A minibinder against the sigma factor SigM

The target is SigM, an RNA polymerase sigma factor from Actinomycetes. Its binding site is mostly helical, with nonpolar patches bordered by charged side chains.

Target sequence: MRSADAPSDAELLRAHVDGDREAFAELVRRHRDRLWAVALRTIGDREEAADAVQDALLSAHRNAARFRGDSAVTTWLHRIVVNACLDRIRRRQAHPTVPLPDGSRTDDRPAGVEPAAPASDHDTALVVREALAKLPPDQRAAIVLVDVQGYAVAEAAEILGVAEGTIKSRCARGRARMALTLGYLRESPPPGGNPEAPGSVSSEPASATPLPGAQDRRDRG

Starting minibinder, 66 residues: EEDYKQALKIAEEIRKKYGADGARMYLSAFRDQKEKEEKYGAQKLTIEEYKNFMAGMLKLAFVDPQ

This is the structural model for those sequences.
């Protein structure tokens, strides 16, 4: 029966509410890798991510009967997981009962490792993960949902509890920071390129930043 | 306009390696970024910088995190 007609996420959640002891575990098994990936890249630490996921899944298990959303069970699961991650980050920032002697904080750190050259695929993946971990948590969560997990902007906005424009702005800022970090590590500058490389010679400054309140230029044309 | 032609070519390379979902993610992100650059003054990225950013994200999407 299950080999050809696997139950939907909604059917598994309902079965769990109705007392099927294995339905919730199967629902989690379907989504475990994506939930884990989201949590790890959002919170940054393996132990903290595991705790956040476990806490979130226990909460979902206990409160499934109260969930009346008849859509997007996976969105609901992701919301619980991401919120658990962000809550842990916020609690540590709000309750610094002990000075943080290690690098749990993501500000200026002398432990900046110079990944000398991302020559192998393993080194490249590690560099990307470390660069992602250095983003502000809100930008990181937006990029993880949209650019890694492939969620639509509207869905990511619902998961994070913000407007769609906020998701787009967080992604744009995070993408710019990631591109600078990854470009620096790849040494993609003009030394190997043409002398007339557009990036280096066209030093026309991008100082013409139109103010949002003076969008007269857009209306003119 | 030349950037959009190159973005489509890069998206096809991504489609061959990561499937249609990867290509769609790349093109959607590229369009969003160009809109932010043109209309809201976000920092400009070259198409090569953008390709490298998305290659990194797609590698994370298809590699099991440890």

The binder's third helix lies against target residues including Ala125, Val128, Asp147, Val148 and Met178, while its second helix and the following loop reach the target helix running from Lys168 to Ala176. All structures and binding outcomes here are computed predictions, not measurements. Each trial mutates the baseline, the best design so far, and is compared with it.

Trial 1. Tyr40→Ser in the binder's second helix, with Leu45→Gln in the following loop, is predicted to destabilize the complex. Tyr40 has no consistent target contact, whereas Leu45 rests against target Arg175 and Ala176. The variant cannot be placed reliably. A polar amide may suit that patch less well than leucine, but the effects of the two mutations cannot be separated.

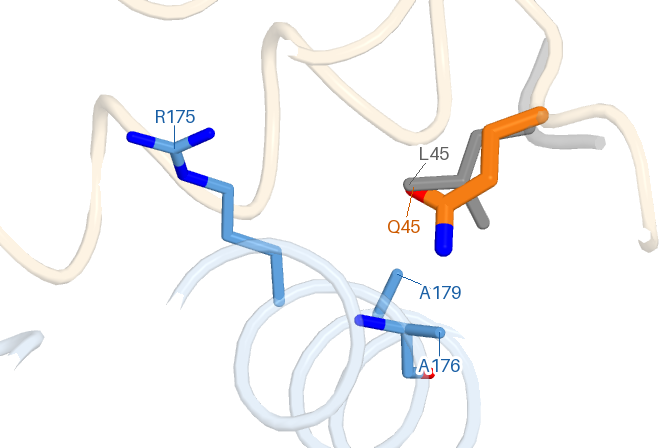
Leu45→Gln overlaid on the baseline pose, with the old side chain gray, the new one orange, and target Arg175, Ala176 and Ala179 blue. These views use one predicted model apiece and draw its polar contacts as dashes; some don't hold up in repeat predictions, and the text doesn't count them.

Trial 2. Phe53→Tyr, in the third helix, leaves predicted binding essentially unchanged and is not kept. Both rings lie against target Asp147, Arg175 and Met178. Tyrosine adds a hydrogen bond to Asp147 but gives up contact with target Ile143; the binder also shifts, and its Lys59 leaves target Ala125. Gains and losses may cancel.

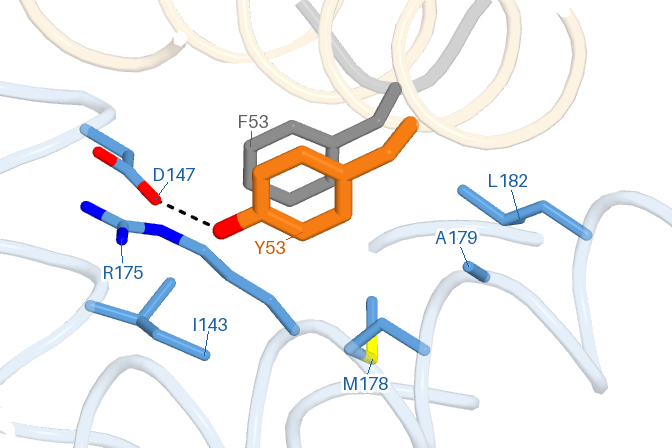
Phe53→Tyr among target Ile143, Asp147, Arg175 and Met178.

Trial 3. Gln33→Glu, in the second helix, is predicted to be severely damaging. Gln33 only grazes target Ala172 and Arg175, yet its charged counterpart leaves the binder without a dependable pose. Glutamate might seem a good partner for arginine, so the contacts do not explain the result. The cost of partly burying a charge is one possibility.

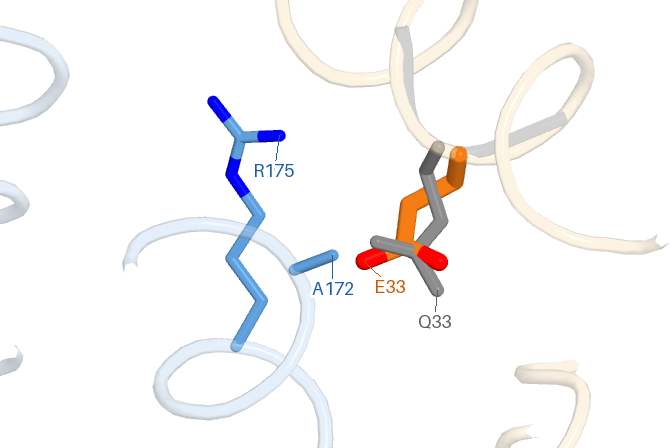
Gln33→Glu overlaid on the baseline pose beside target Ala172 and Arg175.

Trial 4. With Lys36→Trp and Pro65→Trp, the modelled interface deteriorates sharply. Lys36, in the second helix, lies against target Lys168 and hydrogen-bonds to Ser169. Pro65, in the binder's tail, meets target Ala37 and Arg41. No clear binding mode emerges for the variant, and either bulky indole could be hard to accommodate.

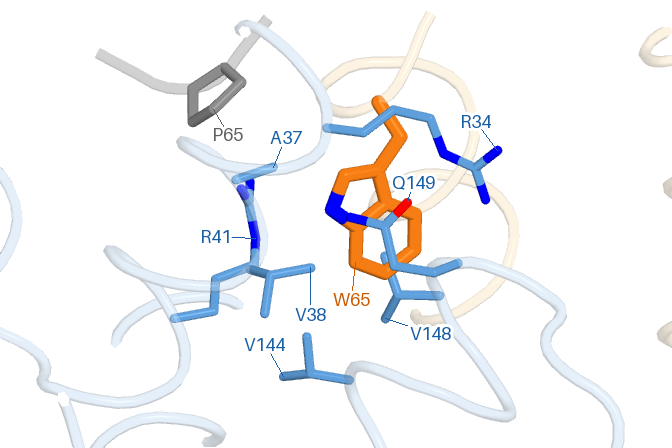
Pro65→Trp overlaid on the baseline pose near target Ala37, Arg41 and Val148.

Trial 5. Asn52→Glu and Met57→Ile, both in the third helix, are together expected to reduce affinity greatly. In the baseline, Asn52 touches target Arg186, and Met57 covers target Asp147 and Val148. The variant's placement is uncertain. Branched isoleucine may fit poorly where flexible methionine lies, although the new charge at position 52 could also be responsible.

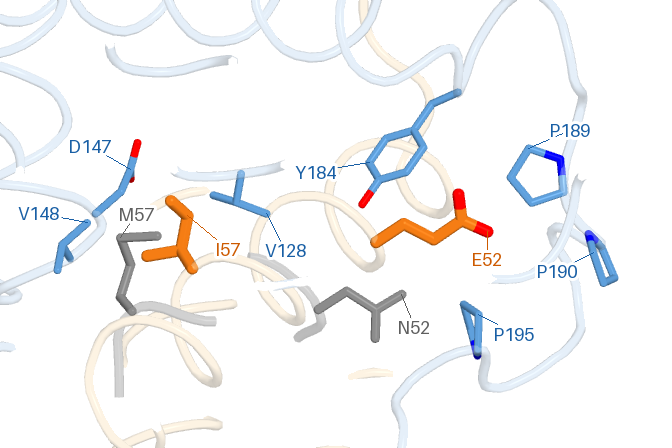
Met57→Ile and Asn52→Glu, with target residues including Val128, Asp147, Val148 and Tyr184.

Trial 6. Leu45→Trp with Pro65→Asp is predicted to destabilize the complex severely. The mutations replace loop residues that sit against target Arg175 and Ala176, and against Ala37 and Arg41, respectively. Without a trustworthy pose for the variant, excess bulk at position 45 and the loss of proline's packing are both plausible causes. The starting design remains the baseline.

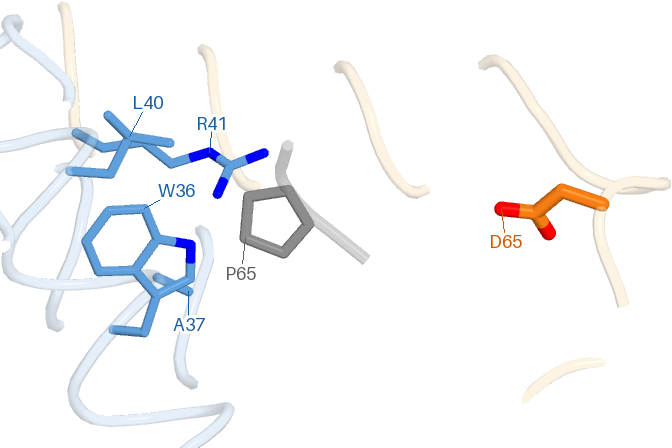
Pro65→Asp overlaid on the baseline pose near target Trp36, Ala37, Leu40 and Arg41.

Trial 7. Lys59→Tyr, in the third helix, is predicted to be advantageous and enters the baseline. Lysine forms a salt bridge with target Asp121 and touches Ala125. Tyrosine lies against both and hydrogen-bonds to the Asp121 backbone, while binder Asp32 gains packing and a salt bridge with target Lys168. A ring anchored by its hydroxyl may offer more here than a flexible charged chain.

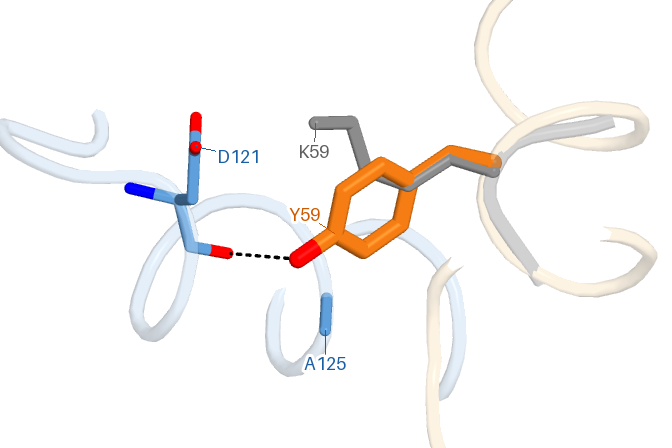
Lys59→Tyr beside target Asp121 and Ala125, with the previous binder overlaid on the new pose.

Trial 8. Pro65→Asp alone is predicted to be tolerated, without a gain, and is not adopted. In this baseline Pro65 merely brushes target Arg129; aspartate finds no lasting partner, and the pose shifts. This points toward Leu45→Trp as the difficulty in trial 6, though the tail has different contacts in that earlier background.

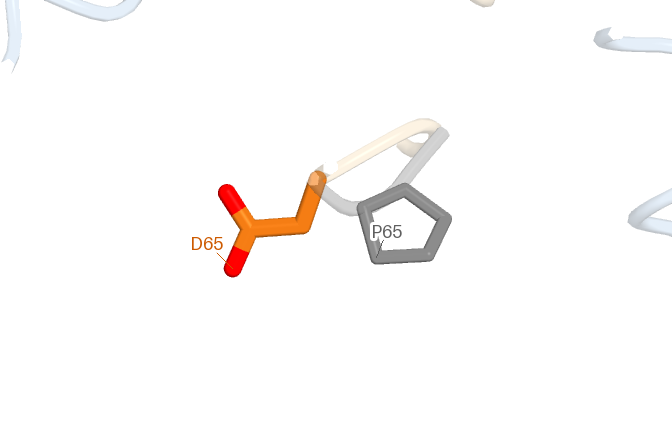
Pro65→Asp, with the previous binder overlaid on the new pose and no target residue close enough to draw.

Trial 9. Predicted binding is greatly reduced by Leu60→Arg. This third-helix leucine rests on target Val128, and its backbone hydrogen-bonds to target Arg41. The variant has no well-defined pose. Arginine probably brings a long, charged side chain into a place suited to compact hydrocarbon.

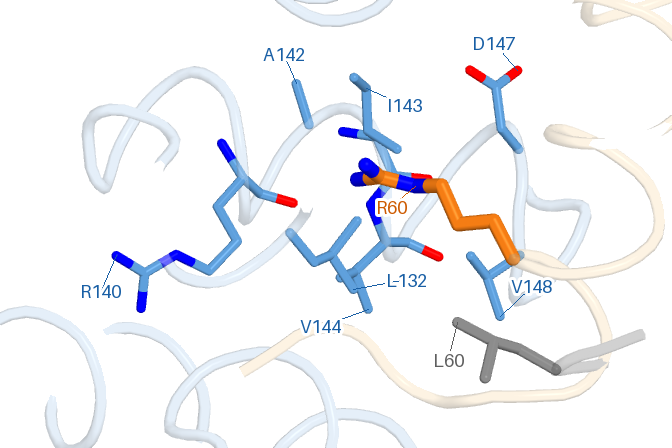
Leu60→Arg overlaid on the baseline pose near target Leu132, Ile143, Val144 and Asp147.

Trial 10. Lys36→Met with Phe53→Tyr is predicted to stabilize the complex substantially, and both are carried forward. In a shifted pose, Met36 keeps lysine's packing against target Lys168, Ser169 and Ala172 but loses the hydrogen bond to Ser169. Tyr53 again trades contact with target Ile143 for a hydrogen bond to Asp147. Removing a positive charge beside Lys168 may relieve repulsion. However, Met36 is not tested alone, and the neutral result for Tyr53 comes from another baseline, so the gain belongs to the pair.

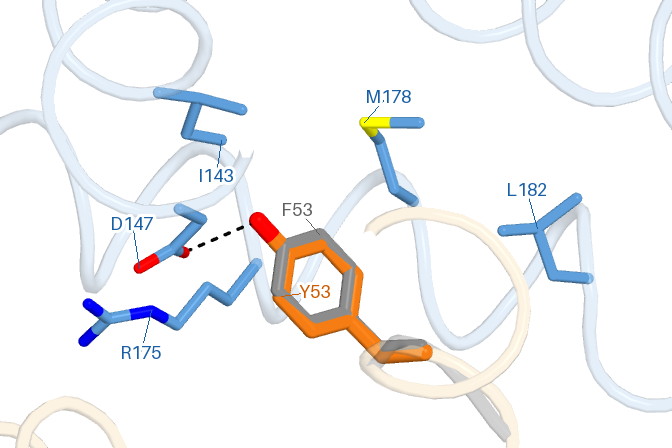
Phe53→Tyr among target Ile143, Asp147, Arg175 and Met178, with the previous binder overlaid on the new pose.

Trial 11. With Glu1→Ser and Tyr50→Phe, the modelled interface improves, and this variant becomes the baseline. Position 1, at the binder's amino terminus, has no persistent target contact in either form. Nor does Tyr50 in the third helix, while Phe50 just reaches target Arg175 as the pose adjusts. So faint a contact does little to explain the gain.

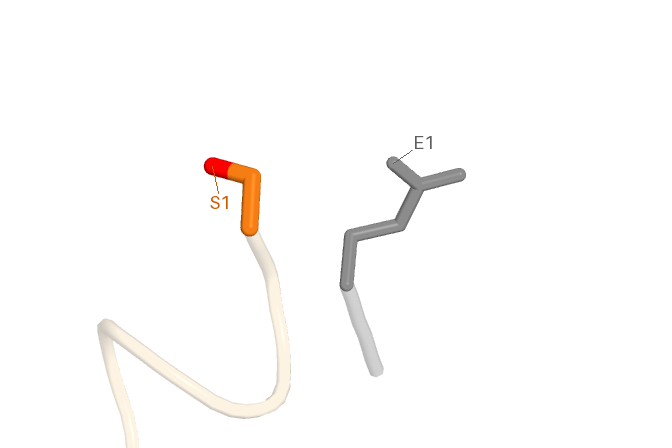
Glu1→Ser, with no target residue close enough to draw.

Trial 12. Glu35→Met with Tyr53→Arg is expected to reduce affinity sharply. Glu35, in the second helix, forms a salt bridge with target Lys168 that methionine cannot make. Tyr53 hydrogen-bonds to target Asp147 and fits against Arg175 and Met178. The variant cannot be positioned with confidence, and either loss could contribute.

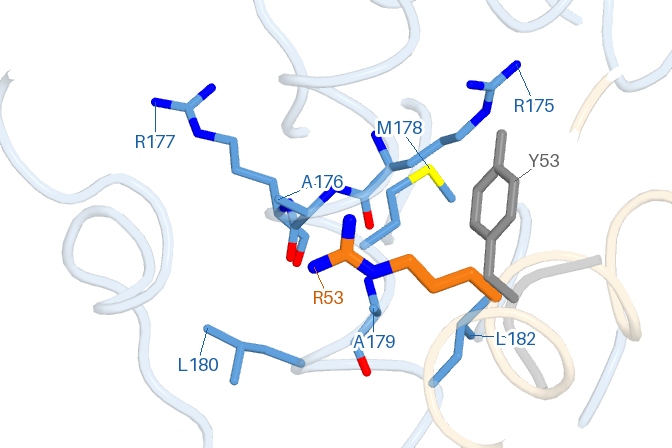
Tyr53→Arg overlaid on the baseline pose near target Arg175, Met178 and Ala179.

Trial 13. Gln33→Ala with Met54→Leu is predicted to be damaging. In this baseline, Gln33 lies against target Ala172 and hydrogen-bonds to Arg175, whereas alanine only skims Arg175. In the third helix, Leu54 fails to keep methionine's contact with target Asp147. The binder shifts, and its Asp32 loses both packing and the salt bridge with target Lys168. The shorter side chains seem to lack the necessary reach, though neither is tested separately.

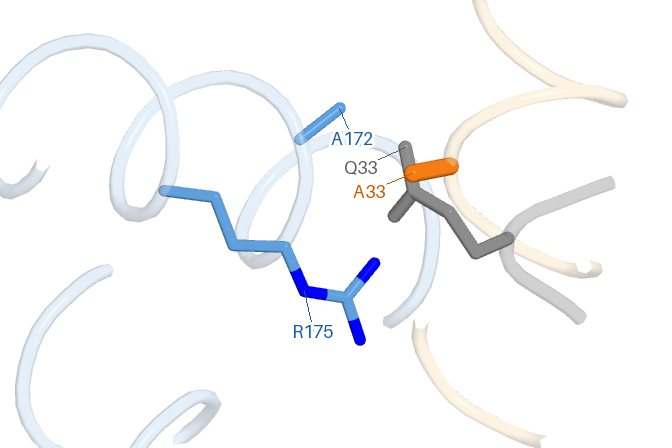
Gln33→Ala beside target Ala172 and Arg175.

Trial 14. Tyr53→Arg alone is predicted to destabilize the complex severely, leaving no reliable pose. It is therefore sufficient to account for trial 12. Arginine could in principle pair with target Asp147, but it removes the ring that rests on Met178 and brings positive charge toward Arg175, which may explain why phenylalanine and tyrosine both fare better.

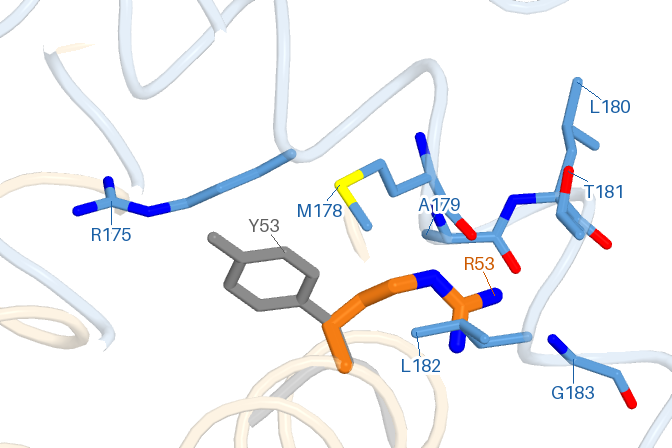
Tyr53→Arg overlaid on the baseline pose near target Arg175, Met178 and Leu182.

Trial 15. Asp3→Glu and Glu13→Arg, in the first helix, leave predicted binding about the same and are not retained. Neither original residue engages the target consistently, and nor does Glu3. In a shifted pose, Arg13 forms a salt bridge with target Glu196, outside the main site. Such a peripheral ion pair may gain little in competition with water.

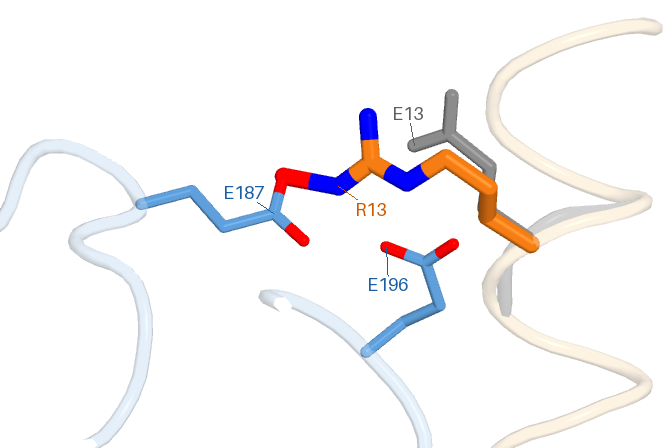
Glu13→Arg near target Glu187 and Glu196, with the previous binder overlaid on the new pose.

Trial 16. With Glu35→Tyr and Tyr53→Arg, the modelled interface deteriorates greatly. The mutations remove the carboxylate that pairs with target Lys168 and the phenol that hydrogen-bonds to target Asp147, and the binding mode becomes uncertain. Because Arg53 is so damaging alone, little can be inferred about position 35.

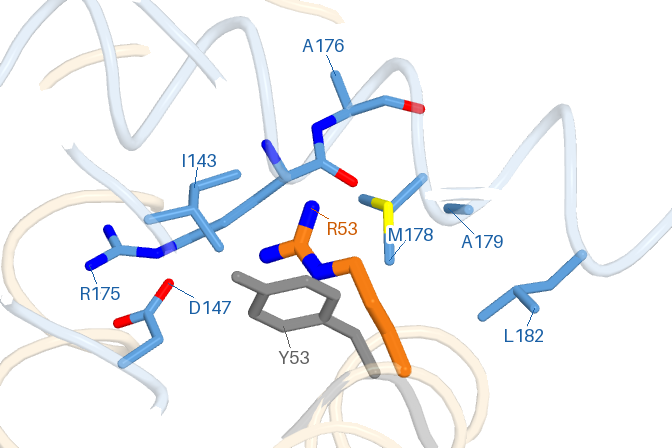
Tyr53→Arg with target Ile143, Asp147, Arg175 and Met178.

The best design overall is that of trial 11, carrying Glu1→Ser, Lys36→Met, Tyr50→Phe, Phe53→Tyr and Lys59→Tyr. Its predicted binding is greatly improved over the start, and its interface is modelled with confidence.

Final sequence: SEDYKQALKIAEEIRKKYGADGARMYLSAFRDQKEMEEKYGAQKLTIEEFKNYMAGMLYLAFVDPQ

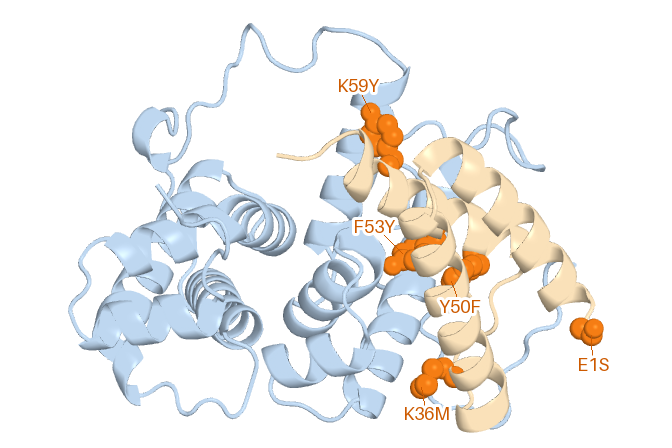
The final complex, with the target pale blue, the binder pale orange and the side chains that differ from the start as orange spheres.

The predictions favor a binder whose third helix presents aromatic and nonpolar side chains to SigM. Position 53 suits a ring against target Arg175 and Met178, with tyrosine also able to hydrogen-bond to Asp147. Tyrosine is preferred to lysine at position 59, beside target Asp121, and leucine suits position 60, against target Val128. Binder Met54, Met57 and Ala61, joined by Met25, cover the patch around target Asp147 and Val148.

Along the target helix from Lys168 to Ala179, the favored binder offers neutral Gln33 to Arg175, nonpolar Leu45 to Ala176 and Ala179, and acidic Asp32 and Glu35 to Lys168. Uncharged Met36 is favored in combination with Tyr53, as is Phe50 with Ser1. The clearest substitutions to avoid are arginine at position 53 or 60 and glutamate at 33. Evidence against replacing Leu45, Met54 or Met57 comes only from paired mutations, while an added salt bridge outside the main site brings no predicted benefit.